Researcher: The binder covers a helix and a neighbouring strand of the bacterial putative septation protein SpoVG.

The target sequence is: MQITDIKIRRIYQDNRLRALVSLTLDGELAVHDIKVIEGPERLFVAMPSRRDDNGTFRDIVHPITSDMRQRVESQILAAYHAYIDALKSTRDIQPKEEAPAENAPAQEE

The starting nanobody is: QVQLVESGGGLVQPGGSLRLSCAASGFREAGLVIIFMGWFRQAPGQGLEAVAAIDASLGNTYYADSVKGRFTISRDNSKNTLYLQMNSLRAEDTAVYYCAARAVSLGGSGSYYDYWGQGTLVTVSS

The predicted pose of the binder on its target:
């Protein structure tokens, strides 16, 4: 099962909820309401959920293998960081004499 | 091959208009999803300046203060083409204009990459 598209639906500022994201799987299935959340030490990805009869939130869609869980999280966080870092770049009207890490942690290739 | 190809640059008088285009190709075939696109410019002897940007998902647009109200960025998703409509051009808009795209790999690397076009020259001169 392949991720074939990632779409950021909303960005939040000053909120632990940082983004809403949609995925497309195999070009055929869309998953909406995936969340990027600021945790105590890092950002993490929360799958769509709803409250059950006991008031507990339960995921309605989630990866069941560790490989798929890791890919979903890494791809969504990469998209979020790509988006946020691009916003920072576009707010500069003129280049500054700062470290040239503006284009994010691109791999040394 | 992943490519960004700009077109539409040229010589124009002050107060005139130009429309720049940037054709993006090869991204889907390379397993890349474009997250953001933008236009940057570099005047002779100057550093690179962000001009305008558009996010690929919601279509939100961002502009440098020096071009607000005069320039309009837009994207045609069906043709995977980025545009910059430049109106009320001034001599200080003279620069090489670059199309740029920020994309993520669907292959699971967790990284994002920037791609640049070759640039197109815009000269605003009486």
């Amino acid at each position: 099962m392949q991720i074939t598209d990632i779409k950021i639906r909303r960005i939040y500022q000053d909120n632990r909820l940082r983004a809403l994201v949609s995925l497309t799987l195999d070009g055929e299935l869309a998953v909406h309401d995936i969340k990027v959340i600021e945790g105590p030490e890092r950002l993490f990805v929360a799958m769509p959920s709803r409250r059950d009869d006991n008031g507990t939130f339960r995921d309605i869609v989630h990866p069941i293998t560790s490989d798929m869980r890791q890919r979903v999280e890494s791809q969504i966080l990469a998209a979020y960081h790509a988006y946020i870092d691009a916003l920072k770049s576009t707010r500069d009207i003129q280049p500054k004499e700062e470290a040239p890490a503006e284009n994010a942690p691109a791999q040394e290739e | 091959q992943v490519q960004l190809v700009e077109s539409g640059g040229g010589l124009v008088q002050p107060g005139g208009s130009l429309r720049l285009s940037c054709a993006a190709s090869g991204f889907r075939e390379a397993g890349l999803v474009i997250i953001f696109m933008g236009w940057f410019r570099q005047a002779p002897g100057q550093g690179l300046e962000a001009v305008a940007a558009i996010d690929a998902s919601l279509g939100n647009t961002y502009y440098a203060d020096s071009v607000k109200g005069r320039f309009t960025i837009s994207r045609d998703n069906s043709k995977n083409t980025l545009y910059l409509q430049m109106n009320s051009l001034r001599a200080e808009d003279t620069a090489v204009y670059y199309c740029a795209a920020r994309a993520v790999s669907l292959g699971g690397s967790g990284s994002y990459y920037d791609y640049w076009g070759q640039g197109t020259l815009v000269t605003v001169s009486s």

How do they meet?

Modeller: Numbering runs sequentially along each chain, with no antibody scheme. The binder's Ile35 and Phe36 in CDR1 lie on the helix around target Tyr83, which hydrogen-bonds to Asp55 and Tyr62 of CDR2. CDR3 reaches both helix and strand. Every structure here, and every gain, loss or lack of change, is a computational estimate rather than a measurement.

Researcher: What happens in the first round, with Tyr112Ala and Asp114Asn in CDR3?

Modeller: The modelled interaction gets much weaker. The binder's Tyr112 rests on target His81, Ala82 and Asp85 and hydrogen-bonds to Asp85, while its Asp114 has no consistent partner. The variant cannot be placed reliably. Losing the ring is a plausible cause, but this round cannot separate the substitutions.

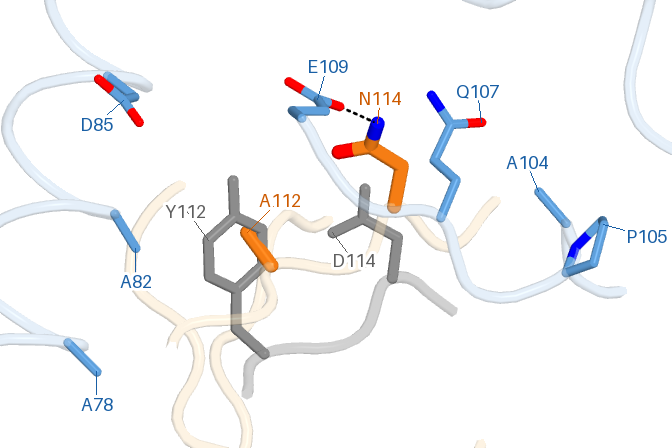
Tyr112Ala and Asp114Asn near target Ala78, Ala82 and Asp85, with old side chains gray, new ones orange and target residues blue. Each close-up shows one of several predicted models, with close polar atoms joined by dashes; the description keeps to bonds found in a majority of the models.

Researcher: And Tyr113Asp, next door?

Modeller: It is predicted to be very harmful, so the starting design stays. The binder's Tyr113 has no lasting contact with the target, yet the variant finds no dependable binding position. The ring may support the shape of CDR3, though the contacts offer no explanation.

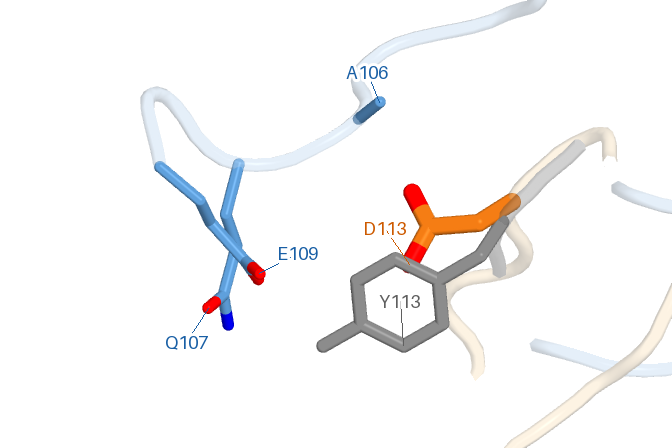
Tyr113Asp, overlaid on the earlier pose, near target Ala106, Gln107 and Glu109.

Researcher: What about Gly31Arg in CDR1?

Modeller: The modelled interaction gets stronger, making this the best design so far. Where glycine has no regular partner, arginine reaches the backbone of target Ile3 with a hydrogen bond. The binder shifts, and its Ser105 loses a backbone hydrogen bond to target Gln75, so the gain may reflect both the new bond and the new seating.

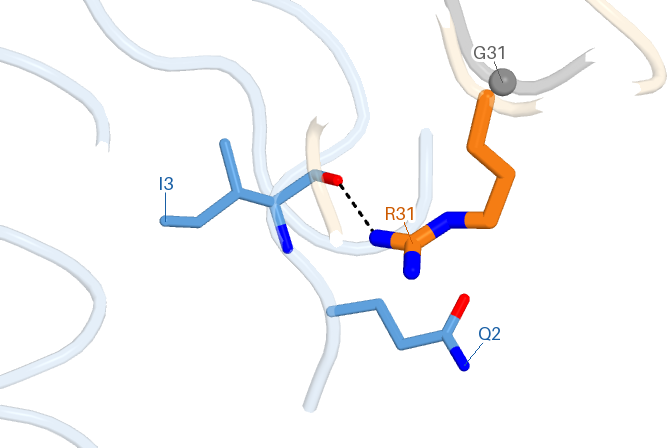
Gly31Arg beside target Gln2 and Ile3.

Researcher: With Arg31 kept, what do Arg102Tyr and Gly107Ile do in CDR3?

Modeller: They are predicted to be harmless but no help, and are not kept. Binder position 102 trades contact with target Ala82 for contact with Ala86 and a hydrogen bond to Ser89. Position 107 only grazes target Gln75 either way. The binder's Ser109 and Tyr112 also gain contacts, so a busier interface need not be a better one.

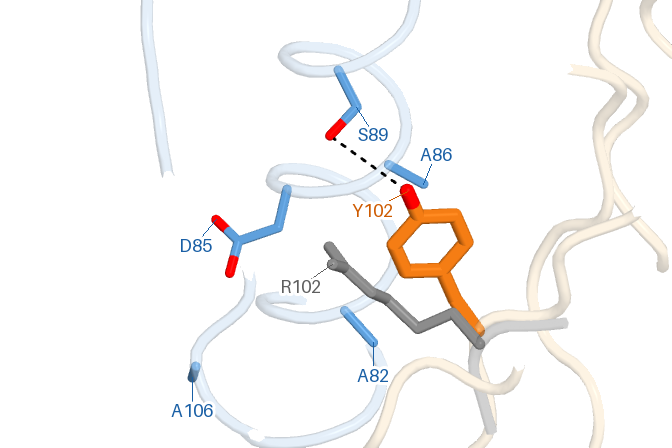
Arg102Tyr among target Ala82, Asp85, Ala86 and Ser89.

Researcher: How do Val33Ile in CDR1 and Ala53Ile in CDR2 fare?

Modeller: This variant is expected to be a much weaker binder and is dropped. Beforehand, the binder's Val33 skims target Asp5 and Ile6, and its Ala53 sits against target Thr90. Afterwards, no convincing complex emerges. Both side chains grow, so crowding at either site could be responsible.

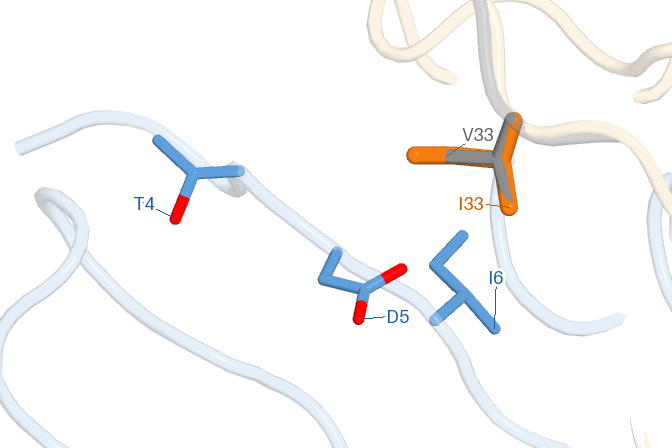
Val33Ile, overlaid on the earlier pose, near target Thr4, Asp5 and Ile6.

Researcher: What does Leu58Glu do in CDR2?

Modeller: It is predicted to be helpful and is carried forward. Leucine lies against target Arg9 and Tyr83. As the binder shifts, glutamate gives up Tyr83 but stays against Arg9 and adds a salt bridge to it. That probably suits arginine, which offers both a hydrocarbon stem and a positive tip.

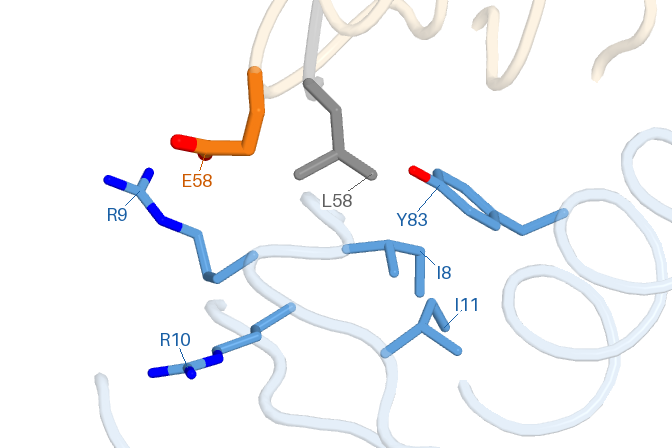
Leu58Glu with target Ile8, Arg9, Arg10 and Tyr83.

Researcher: And Tyr62Phe in CDR2 with Ser111Asn in CDR3?

Modeller: The modelled interaction stays about the same, and neither is adopted. Although the binder moves, either ring at its position 62 rests on target Leu87, suggesting the hydroxyl is dispensable in this design. Binder position 111 only brushes target Ala78 with either side chain.

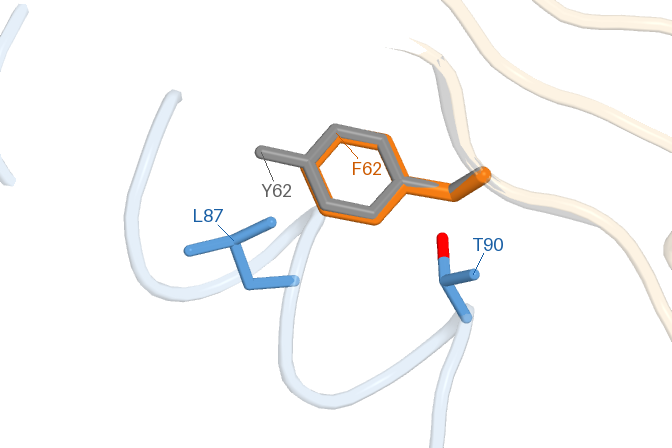
Tyr62Phe near target Leu87 and Thr90, with the old binder overlaid on the new pose.

Researcher: What comes of Arg102Val and Asp114Tyr in CDR3?

Modeller: The result is expected to be a stronger binder and becomes the best design so far. Valine keeps arginine's contact with target Ala82, while tyrosine reaches target Ala106 from a previously unengaged position. The binder resettles, and its Tyr112 gains target Ala78 and Ala106. Uncharged side chains may suit these alanines better, but neither substitution can take the credit alone.

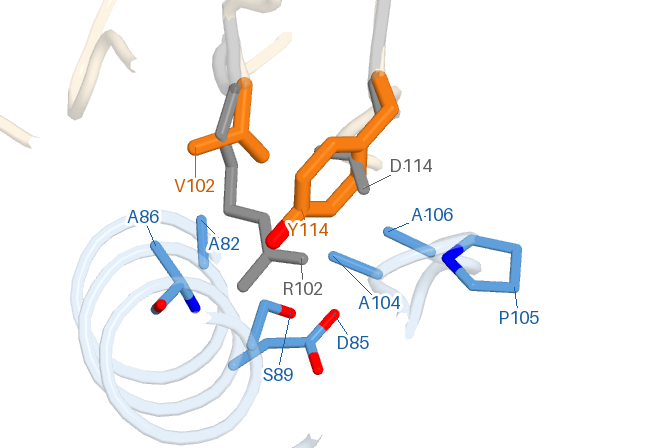
Arg102Val and Asp114Tyr near target Ala82, Asp85 and Ala106, with the old binder overlaid on the new pose.

Researcher: What if that tyrosine then changes, with Tyr114Phe?

Modeller: The predicted effect is neutral, so tyrosine stays. Phenylalanine lies against target Asp85 instead of Ala106. Apparently neither the hydroxyl nor that particular contact is essential.

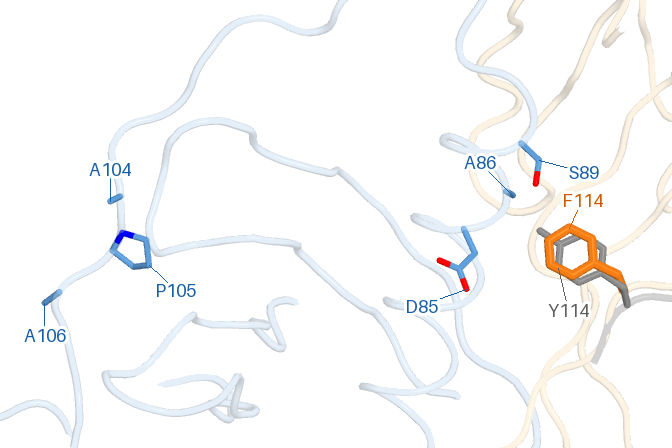
Tyr114Phe with target Asp85, Ala86 and Ala106.

Researcher: And Ser105Asn, also in CDR3?

Modeller: Predicted binding hardly changes, and serine is retained. Both side chains make only glancing contact with target Gln75. The binder's Tyr112 loses target Ala106 at no evident cost.

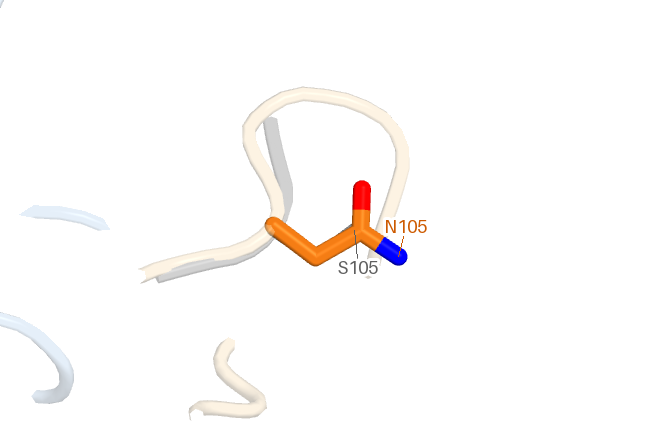
Ser105Asn, with no target residue close enough to draw.

Researcher: How about Ser57Leu in CDR2 with Val104Leu in CDR3?

Modeller: Together they make the modelled interaction much weaker and are discarded. The binder's Ser57 touches target Lys7 and hydrogen-bonds to the Ile8 backbone. Leucine contacts target Ile8 and Tyr83, but its side chain cannot make that bond. The binder's Leu104 keeps target Ala78 and Ala79 and adds Ile6. The binder shifts, losing its Glu58 salt bridge and helix contacts from Ile35 and Tyr112, although its Val102 gains target Ala86. Extra bulk at either site may displace better interactions.

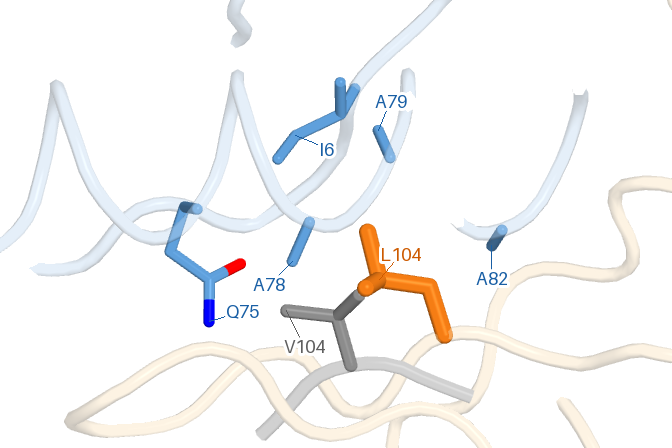
Val104Leu among target Ile6, Gln75, Ala78 and Ala79.

Researcher: What does Tyr112Leu do alone?

Modeller: It is predicted to be very harmful, so tyrosine remains. This CDR3 ring now spans target Ala78, His81, Ala82 and Asp85 on the helix and Ala106, Gln107 and Glu108 in the tail, with a hydrogen bond to the Gln107 backbone. With leucine, the binder has no trustworthy placement. Hydrophobicity alone seems unable to replace a broad ring with a polar tip.

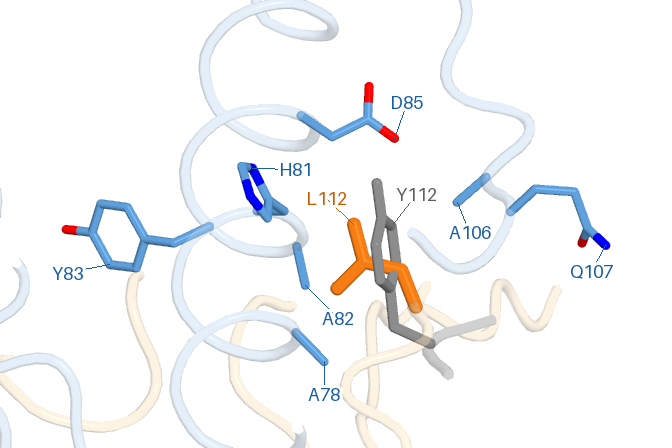
Tyr112Leu, overlaid on the earlier pose, near target His81, Ala82, Asp85 and Gln107.

Researcher: And Thr61Met in CDR2?

Modeller: The modelled interaction is essentially unchanged, and the substitution is not kept. Neither side chain holds on to the target, which probably explains the tolerance.

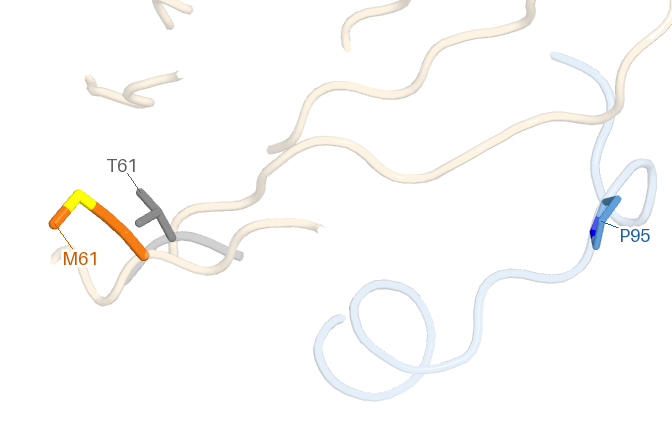
Thr61Met near target Pro95.

Researcher: What happens on restoring leucine with Glu58Leu?

Modeller: The modelled interaction gets weaker, so glutamate stays. Leucine still lies on target Arg9, but the salt bridge is gone, and added contact between binder Ser57 and target Ile8 does not compensate. This supports charge pairing as the reason for glutamate's advantage.

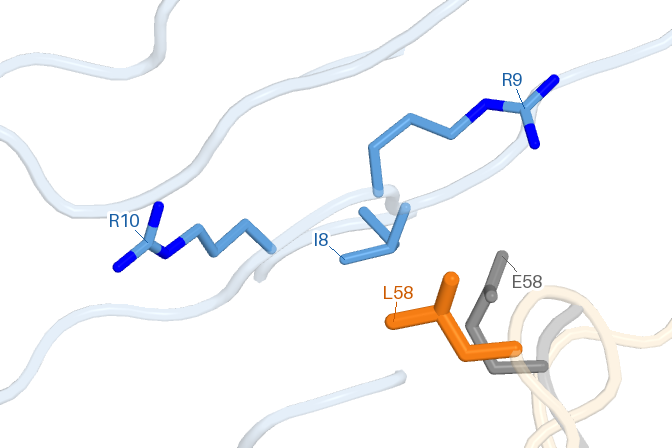
Glu58Leu beside target Ile8, Arg9 and Arg10.

Researcher: And Glu58Asp together with Tyr114Asn?

Modeller: That design is expected to be a weaker binder and is set aside. The shorter aspartate keeps the salt bridge to target Arg9 but no longer nestles against it. Asparagine leaves target Ala106 and merely brushes Asn103 and Ala104, while the binder's Tyr112 loses target Asp85 and Ala106. Poorer packing at either site could explain the loss.

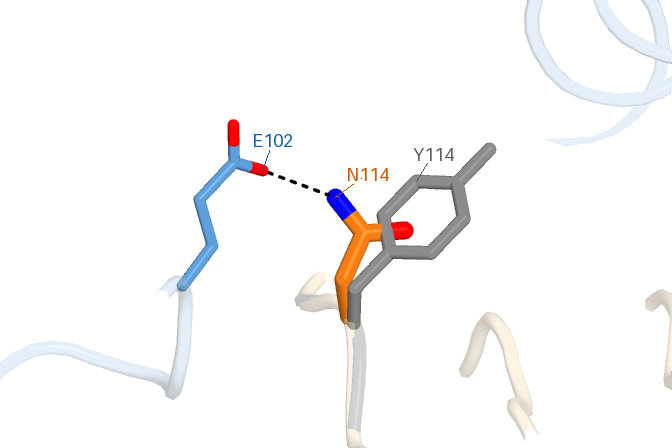
Tyr114Asn near target Glu102, with the old binder overlaid on the new pose.

Researcher: What about Ala53His in CDR2?

Modeller: It is predicted to be very harmful and is not adopted. Alanine simply touches target Thr90. Histidine contacts target Ser89 and Thr90 and hydrogen-bonds to Thr90 and the Ala86 backbone, while the binder's Tyr112 loses target Ala106. These contacts do not explain so large a drop. A need for a small residue would fit both this round and the one containing Ala53Ile.

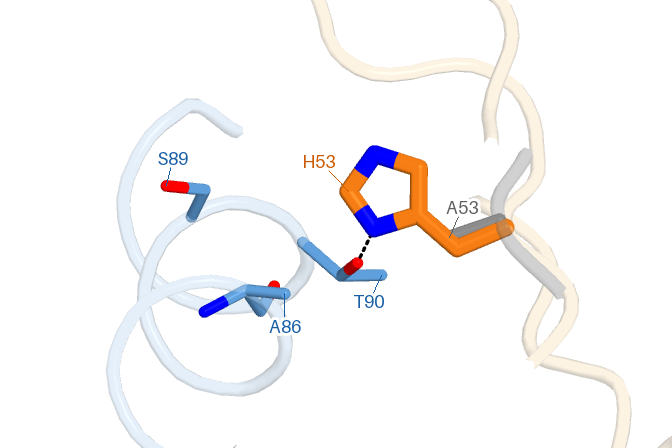
Ala53His with target Ala86, Ser89 and Thr90.

Researcher: Which design comes out best overall?

Modeller: The one carrying Gly31Arg, Leu58Glu, Arg102Val and Asp114Tyr. It is expected to be a much stronger binder than the start, and its interface is predicted with confidence.

Its sequence is: QVQLVESGGGLVQPGGSLRLSCAASGFREARLVIIFMGWFRQAPGQGLEAVAAIDASEGNTYYADSVKGRFTISRDNSKNTLYLQMNSLRAEDTAVYYCAAVAVSLGGSGSYYYYWGQGTLVTVSS

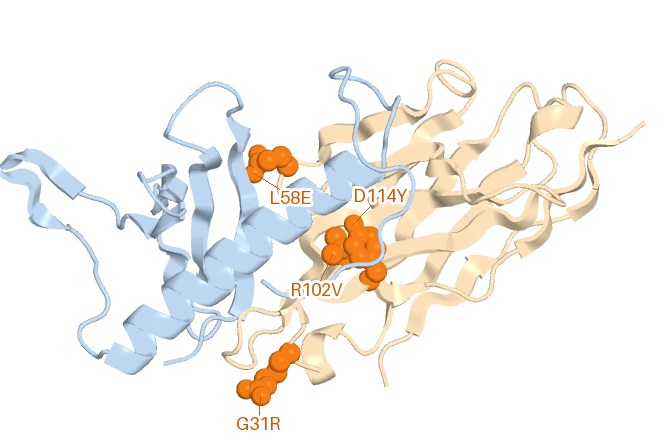
The whole final complex, with the target pale blue, the binder pale orange and side chains that differ from the start as orange spheres.

Researcher: So what does this target want from a binder?

Modeller: Along the target's alanine-rich helix, the predictions favor nonpolar cover from the binder's Ile35, Phe36, Val102 and Val104, a ring at 62 against target Leu87, and binder Asp55 hydrogen-bonding to target Tyr83. They strongly favor tyrosine at binder position 112, between helix and tail, and accept tyrosine or phenylalanine at 114.

Along the strand, they favor the binder's Glu58 pairing with target Arg9, its Ser57 bonding to the backbone of target Ile8, and its Leu106 covering target Ile3, Thr4 and Ile6. Binder Arg31 is also favored, though its hydrogen bond is not among the final contacts.

They disfavor removing the binder's ring at 112, putting aspartate at 113, losing the charge at 58, enlarging Ala53, or placing leucines at 57 and 104 together.